The target is a DUF2080 family transposase-associated protein from Archaea.

Target sequence: MSKKPSKALRGKRRWIGCEYEDFETRKELEDYLSVIPVKLYDMDNGRCVISVSLGNYEYVKQKLALGQVVSITSSGKIKLVRERLGLAKRVRKR

Starting minibinder sequence: HHLTPRERRYQELQRSVRFRGRHLDNLIEYGRQADTAEQRREVRRVARRLLRKVQRLIRQSRAFGDLQREAQHIERRIFALLRALQ

Folding the sequences together gives this model.
Amino acid sequence: MSKKPSKALRGKRRWIGCEYEDFETRKELEDYLSVIPVKLYDMDNGRCVISVSLGNYEYVKQKLALGQVVSITSSGKIKLVRERLGLAKRVRKR
Amino acid sequence: HHLTPRERRYQELQRSVRFRGRHLDNLIEYGRQADTAEQRREVRRVARRLLRKVQRLIRQSRAFGDLQREAQHIERRIFALLRALQ
């Protein structure tokens, strides 16, 4: 007999860091992404972070391969994706 | 920061050229899987849009020969993709 995966396992996220040049507003990018099962998080100066459930990750990778939002990196940790994209907030520098 | 305006322009153009190259790589990968006339039409439509943007980058990169050559290579790959989808 098998146990169904826990809700936490089915809800696990994969974070994808991406580039784009063809969208000026968050609404434009959200509309473009609306046909695939992702959520848009960060969007800044041609870089964005999207969230996808682990179960949809491979499907989303295939759909992104067609498109105008180009995957650069992915991780189970959003902080790592943000660091790789240079989205970490400013550090005081003198 | 310490970049001159020319150096900043170079970096901006390099980023755009590299982005379009990656965009094309993804489009080619999807195109290999395109089995229907509708999918092929979609790839062609995206490729033509990409072509116009790359041609603009070729013009913008006149002062930077290496970037212009890279963009021209991308352009040739787009034409090859469009021919393959006929």

All structures and binding effects described here are computed predictions, and none has been measured.

The first trial applies p.Arg15Tyr/p.Asn26Tyr to the binder's first helix. Arg15 forms a salt bridge with target Glu19 and a hydrogen bond to the backbone of target Asn45, while sitting near the like charge of target Arg47. Asn26 rests against target Ala65. Computed binding goes down sharply, and the starting design stays. The variant cannot be placed reliably on the target. Lost polar contacts or the bulk of two new rings could be responsible.

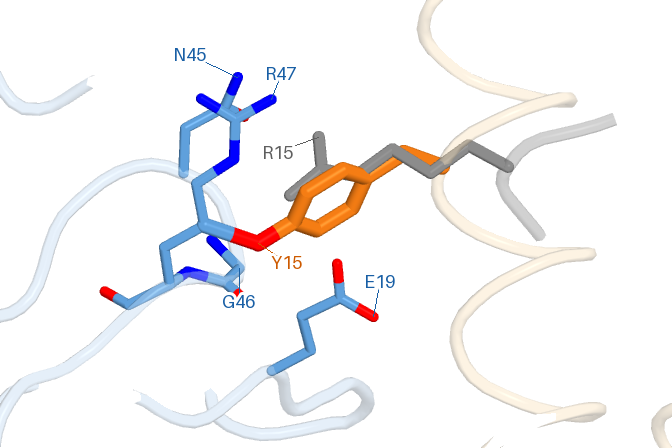
Binder swap p.Arg15Tyr, with the old side chain in gray, the new one in orange, and target Glu19, Asn45, Gly46 and Arg47 in blue. Here and below, any dashes link polar atoms that lie close in one sampled model; a bond that most other predictions lack is treated as absent in the text.

The second trial, p.Asn26Thr, changes only the binder residue lying against target Ala65. Computed binding goes up, making this the best design so far. Threonine meets the same alanine, so the contacts alone do not explain the gain.

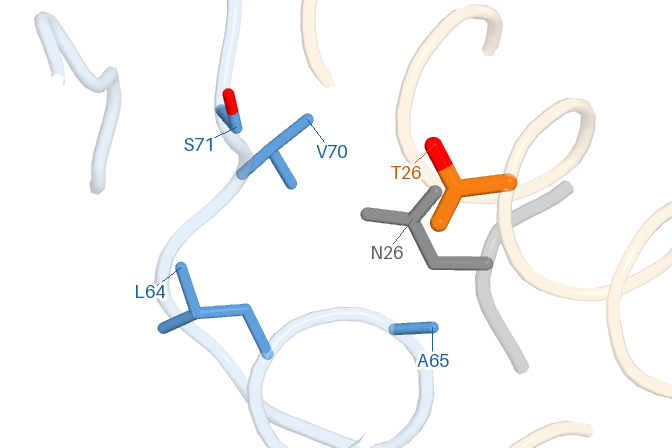
p.Asn26Thr beside target Leu64, Ala65, Val70 and Ser71.

Next, p.Arg22Tyr/p.Thr26Asn replaces an arginine that pairs with target Glu19 and restores asparagine beside target Ala65. Computed binding goes up, and both swaps are carried forward. Tyr22 lies against target Glu19 and Ile72, while Asn26 touches Ala65 and hydrogen-bonds to the backbone of target Ser71. Binder Arg20 loses its salt bridge to target Asp22. Because this design differs from the start only at position 22, its advantage over the start belongs to that swap, probably through the new nonpolar contact with Ile72.

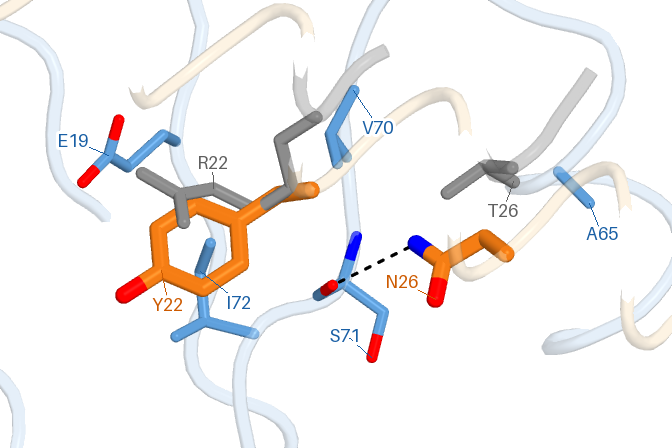
p.Arg22Tyr/p.Thr26Asn with target Glu19, Ala65, Val70, Ser71 and Ile72.

In p.Arg18Gln/p.Tyr30Arg, the binder gives up an arginine close to target Arg47 and a tyrosine that covers target Gln62 and Leu66. Computed binding goes down a long way, and neither swap is kept. No dependable bound arrangement emerges. Removing a positive charge near Arg47 should ease repulsion, so suspicion falls on the new charge beside nonpolar Leu66, though the trial does not separate the two.

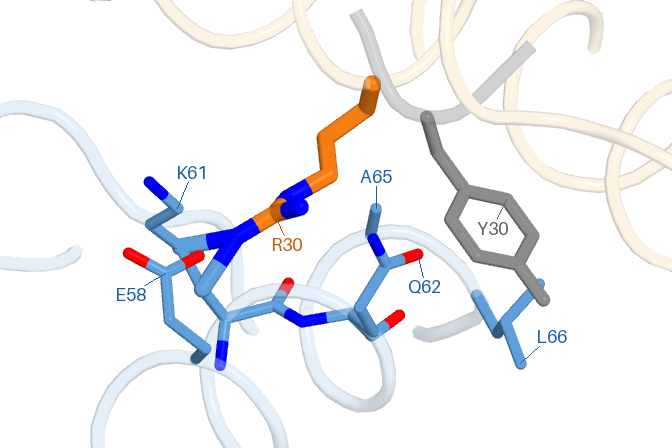
p.Tyr30Arg facing target Glu58, Lys61, Gln62, Ala65 and Leu66.

The pair p.Leu27Phe/p.Gln33Arg alters two marginal contacts on the first helix: Leu27 grazes target Ala65 and Leu66, and Gln33 just reaches target Gln62. Computed binding goes down steeply, so the pair is dropped. Phe27 presses more fully on Ala65 and Leu66, while Arg33 only brushes Gln62. The binder also shifts. Its Phe19 leaves target Tyr20 and Glu21 and picks up Ile72, and its Arg15 loses the hydrogen bond to target Asn45. A fuller local contact may have come at the cost of the fit elsewhere.

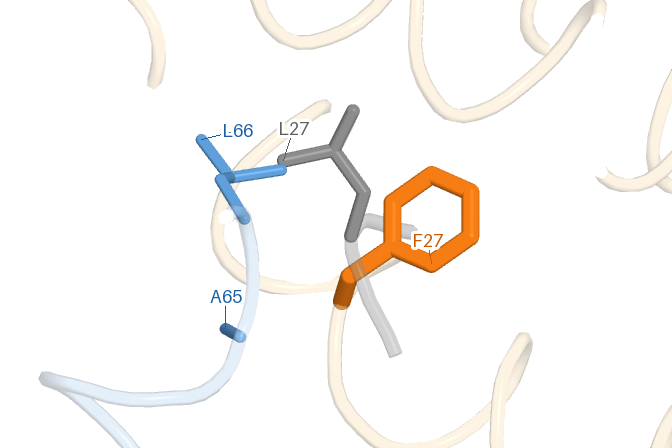
p.Leu27Phe next to target Ala65 and Leu66.

With p.Tyr30Val, the ring lying on target Gln62 and Leu66 gives way to a small branched side chain. Computed binding goes up, and Val30 joins the best design so far. Valine reaches the same two residues, which suggests that a compact nonpolar group fits this part of the target's helix more comfortably than a large ring.

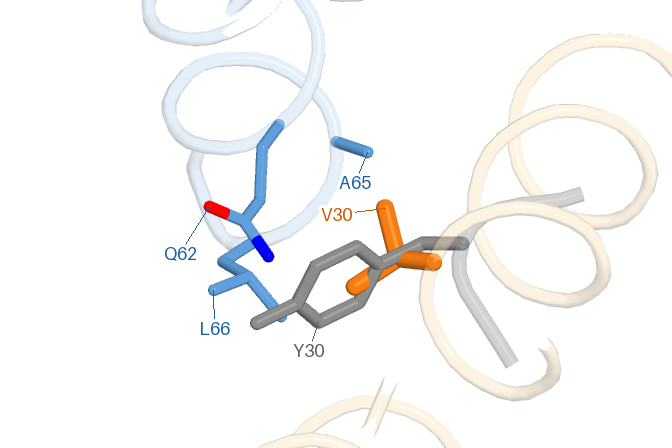
p.Tyr30Val against target Gln62, Ala65 and Leu66.

The next trial is p.Tyr22Lys/p.His23Asp. Tyr22 leans on target Ile72, while His23 touches target Val70 and hydrogen-bonds to the backbone of target Ala65. Computed binding goes down heavily, and the swaps are discarded. The complex is too uncertain to read contacts from. Aspartate cannot donate a side-chain hydrogen bond as histidine can, and both swaps bring charge to a largely nonpolar surface, so either could contribute.

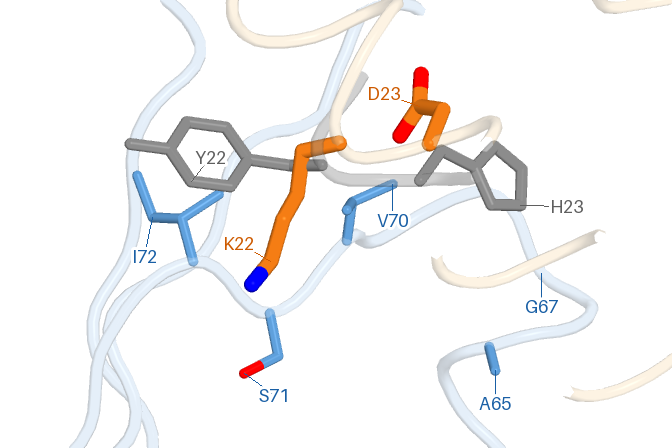
p.Tyr22Lys/p.His23Asp with target Ala65, Gly67, Val70, Ser71 and Ile72.

In p.Arg20Glu/p.Val46Phe, one swap falls on the first helix and one on the second. Arg20 forms a salt bridge with target Glu21, and Val46 sits against target Leu66. Computed binding goes down by a wide margin, leaving the best design so far unchanged. The variant has no well-defined position on the target. Glutamate would be expected to repel Glu21, and phenylalanine may crowd Leu66, but their effects cannot be told apart here.

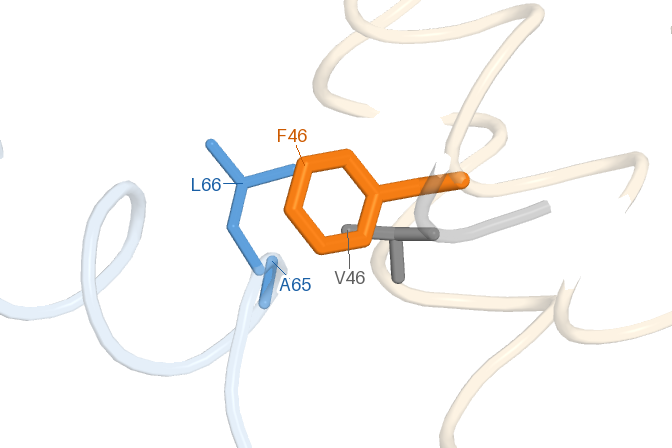
p.Val46Phe near target Ala65 and Leu66.

The single swap p.Val46Ala trims that same valine beside target Leu66. Computed binding goes down sharply, and valine stays. Ala46 still touches Leu66, and the binder even gains a hydrogen bond from Arg49 to that leucine's backbone and a salt bridge from Lys53 to target Asp22. These contacts do not account for the loss. Valine's extra carbons may fill space that alanine leaves empty, at the interface or between the binder's helices.

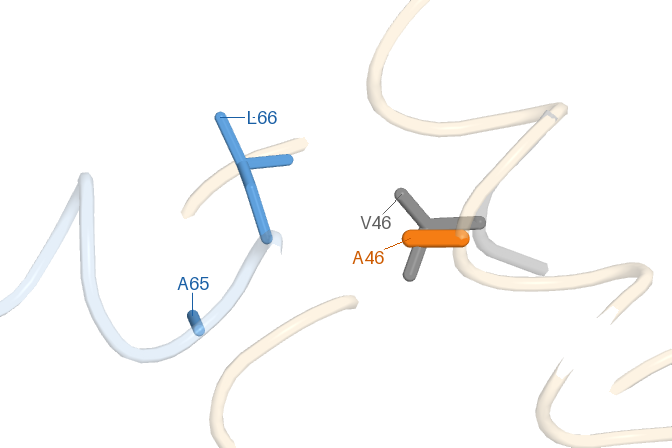
p.Val46Ala beside target Ala65 and Leu66.

Two methionines enter with p.Asn26Met/p.Val46Met. Beforehand, Asn26 contacts target Ala65 and the backbone of target Ser71, and Val46 contacts target Leu66. Computed binding goes down greatly, and neither methionine is retained. No trustworthy placement is predicted. Methionine cannot reproduce asparagine's hydrogen bond, and despite its flexibility it may be too long for either site.

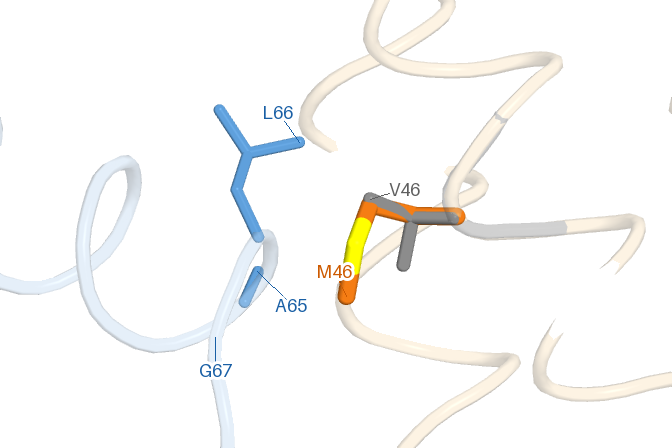
p.Val46Met, with the variant overlaid on the earlier design's pose, near target Ala65, Leu66 and Gly67.

The trial p.Val17Ile/p.Gln39Leu changes two binder residues with no consistent target contact, Val17 on the first helix and Gln39 on the second. Computed binding goes up, and both swaps pass into the best design so far. Ile17 still has no steady partner, whereas Leu39 settles against target Gln62. That added contact is a plausible reason, although isoleucine could also help, since it generally suits a helix better than valine does.

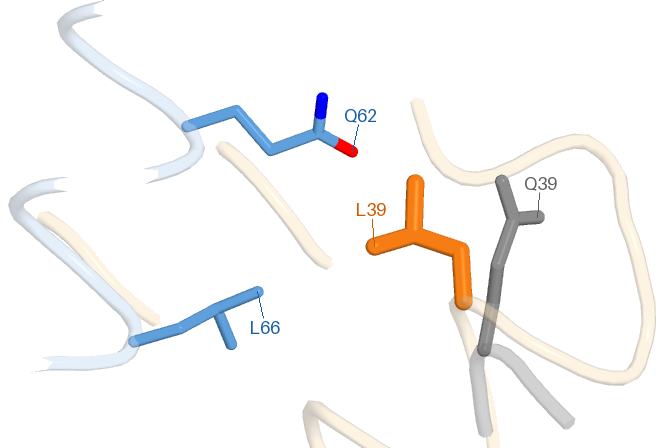
p.Gln39Leu with target Gln62 and Leu66.

In p.Phe19His/p.Tyr22Phe, two rings are exchanged for other rings. Binder Phe19 spreads across target Glu19, Tyr20, Glu21 and Val70, and Tyr22 meets target Ile72. Computed binding is about the same, and the swaps are not adopted. His19 keeps those neighbours except Tyr20 and adds a hydrogen bond to Glu19, while Phe22 stays on Ile72. The hydrogen bond may offset the lost contact, and the tyrosine hydroxyl appears dispensable in this pairing.

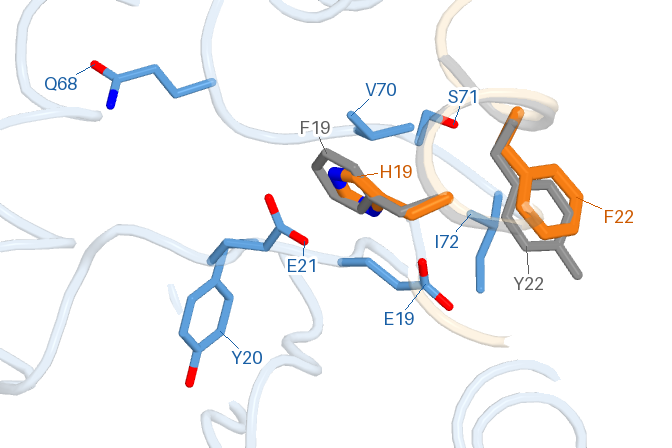
p.Phe19His/p.Tyr22Phe among target Glu19, Tyr20, Glu21, Val70 and Ile72.

Next comes p.Arg20His/p.Tyr22Trp, replacing the arginine paired with target Glu21 and the tyrosine on target Ile72. Computed binding hardly moves, so the best design so far stands. His20 only skims Glu21, and Trp22 covers target Glu19 and Ile72. Elsewhere, binder Arg15 and Lys53 gain salt bridges to target Glu19 and Asp22, respectively, and binder Ser16 hydrogen-bonds to Glu21. These additions may compensate for the missing Arg20 salt bridge, and position 22 seems to have room for a larger ring.

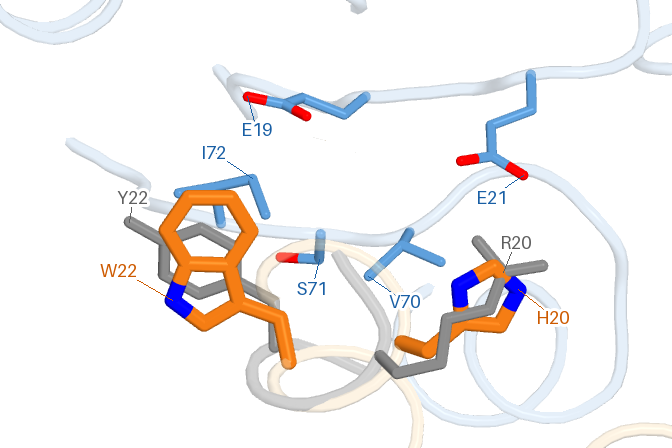
p.Arg20His/p.Tyr22Trp with target Glu19, Glu21, Val70, Ser71 and Ile72.

The swaps p.Phe19Arg/p.Leu27Asp replace the ring lying over target Glu19, Tyr20, Glu21 and Val70, along with the leucine at the edge of target Ala65 and Leu66. Computed binding goes down steeply, and both are set aside. The prediction settles on no clear complex. Arginine might pair with the nearby glutamates but would probably cover Val70 poorly, while aspartate puts a charge near nonpolar residues and tends to weaken helices.

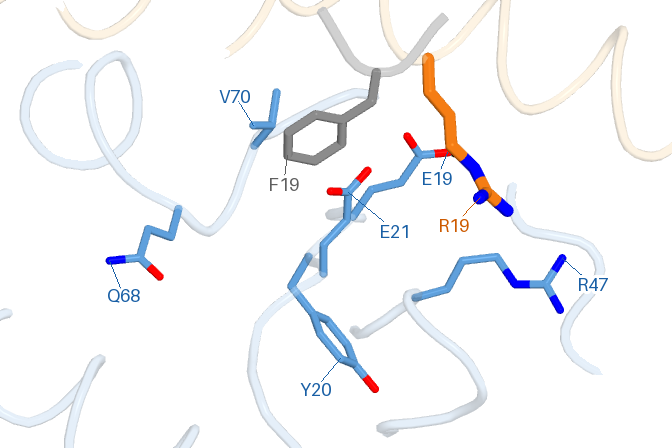
p.Phe19Arg near target Glu19, Tyr20, Glu21, Arg47 and Val70.

In p.Phe19Tyr/p.Asn26Phe, that same ring gains a hydroxyl, and another ring replaces the asparagine contacting target Ala65 and Ser71. Computed binding goes down a great deal, and the variant is dropped. Its position on the target is unresolved. Phe26 adds bulk and cannot make the hydrogen bond to Ser71, echoing the other large residues tried there. Each of those also came with a second swap, however, and Tyr19 may share the blame.

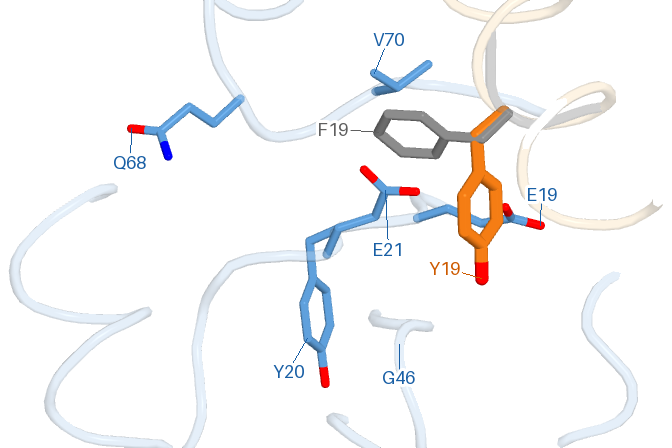
p.Phe19Tyr, with the variant overlaid on the earlier design's pose, beside target Glu19, Tyr20, Glu21 and Val70.

On its own, p.Leu27Glu replaces the leucine in light contact with target Ala65 and Leu66. Computed binding goes down sharply, and leucine is kept. The binder docks in a different arrangement, with Glu27 just reaching target Val70 and Ser71. Together with the phenylalanine and aspartate trials, this suggests that leucine's size and nonpolar character both matter, perhaps by helping to seat the helix.

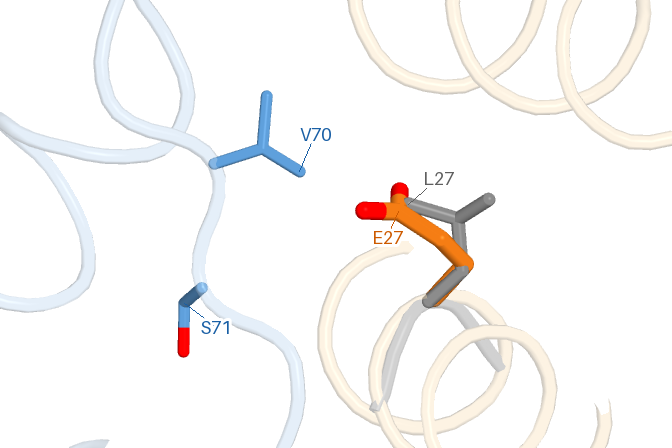
p.Leu27Glu, with the old binder overlaid on the new pose, near target Val70 and Ser71.

The trial p.Tyr22Arg/p.Gln33Lys changes the tyrosine on target Ile72 and a glutamine that now has no regular target partner. Computed binding stays roughly level, and neither swap is carried forward. Arg22 forms a salt bridge with target Glu19 and also lies along Ile72, while Lys33 brushes target Glu58. Binder Ser16 and Asn26 gain hydrogen bonds to target Glu21 and Ser71, respectively. Arginine lacks the Ile72 contact in the starting design, so reaching that residue may matter more than having a ring.

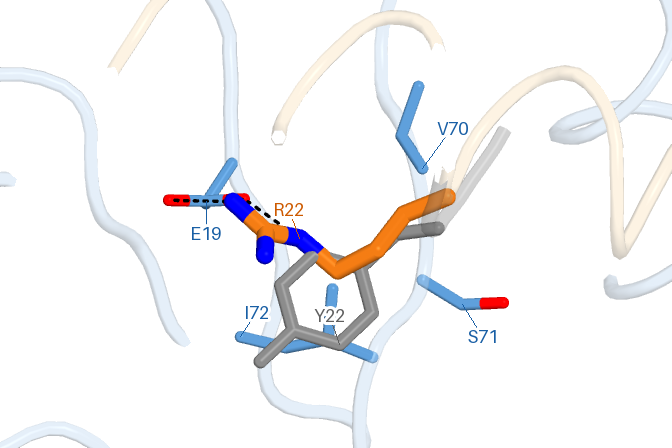
p.Tyr22Arg with target Glu19, Val70, Ser71 and Ile72.

With p.Gln33Tyr, only that unengaged glutamine changes. Computed binding is essentially unchanged, and Gln33 remains. Tyrosine makes no lasting target contact either, although binder Arg18 gains a salt bridge with target Glu19. Position 33 probably lies too far toward the rim to contribute much.

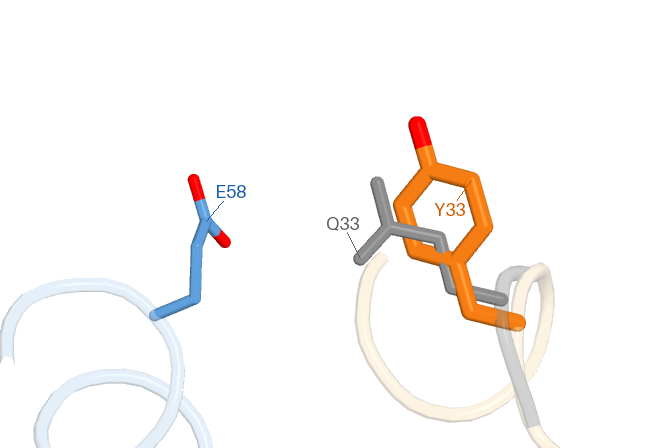
p.Gln33Tyr and target Glu58.

The swap p.Phe19Pro replaces the first-helix ring that spans target Glu19, Tyr20, Glu21 and Val70. Computed binding goes down heavily, and phenylalanine stays. The binder shifts so that Pro19 meets target Ile72. Binder Arg20 trades target Glu21 for Glu19, Asn26 moves from target Ala65 to Lys61, Val30 gains target Leu66, and Arg15 loses its bond to target Asn45. Proline offers no broad flat surface and lacks the backbone NH that a helix uses for hydrogen bonding, so it likely disturbs both the contact and the helix.

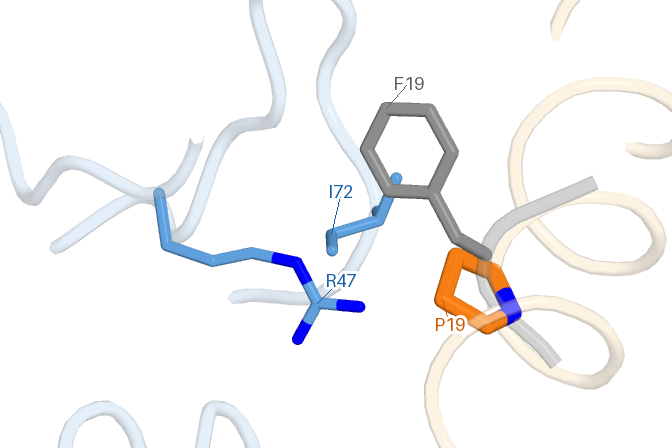
p.Phe19Pro, with the old binder overlaid on the new pose, near target Arg47 and Ile72.

The best design overall carries p.Val17Ile/p.Arg22Tyr/p.Tyr30Val/p.Gln39Leu relative to the start. Its computed binding is far above that of the starting design, and its interface is predicted with confidence.

Final sequence: HHLTPRERRYQELQRSIRFRGYHLDNLIEVGRQADTAELRREVRRVARRLLRKVQRLIRQSRAFGDLQREAQHIERRIFALLRALQ

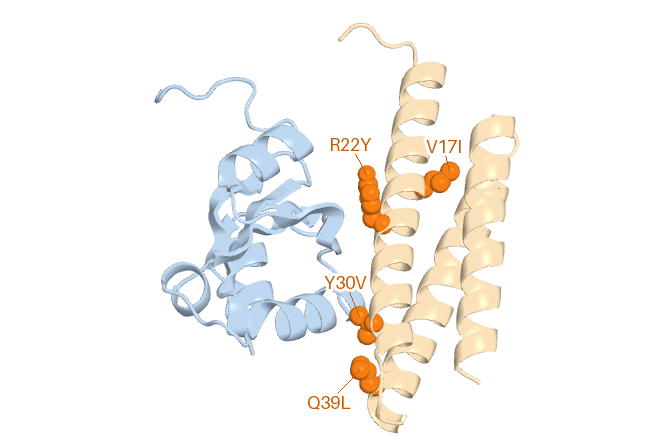
The whole final complex, with the target in pale blue, the binder in pale orange and the side chains that differ from the start as orange spheres.

Against this target, the predictions favor a binder whose first helix covers the strand residues Glu19, Val70 and Ile72. Binder position 19 suits a flat ring such as phenylalanine, with histidine tolerated in one pairing. Position 22 needs to reach target Ile72, which tyrosine, phenylalanine, tryptophan and, in one setting, arginine all do. Around these, the best design uses Arg15, His23 and Asn26 to hydrogen-bond to the target's backbone at Asn45, Ala65 and Ser71, respectively. Position 26 favors a small polar residue, either asparagine or threonine. The salt bridge from binder Arg20 to target Glu21 appears replaceable when other contacts compensate.

Along the target's helix, at Gln62, Ala65 and Leu66, the predictions favor modest aliphatic side chains on the binder: valine at 30 and 46, leucine at 27, and probably leucine at 39, which is tested only alongside Ile17. They disfavor proline at 19, negative charge at 27 and shrinking position 46 to alanine. Paired swaps also argue, less conclusively, against long or bulky residues at 26 and 46, a ring at 15 or 27, acidic residues at 20 and 23, arginine or tyrosine at 19, and arginine at 30.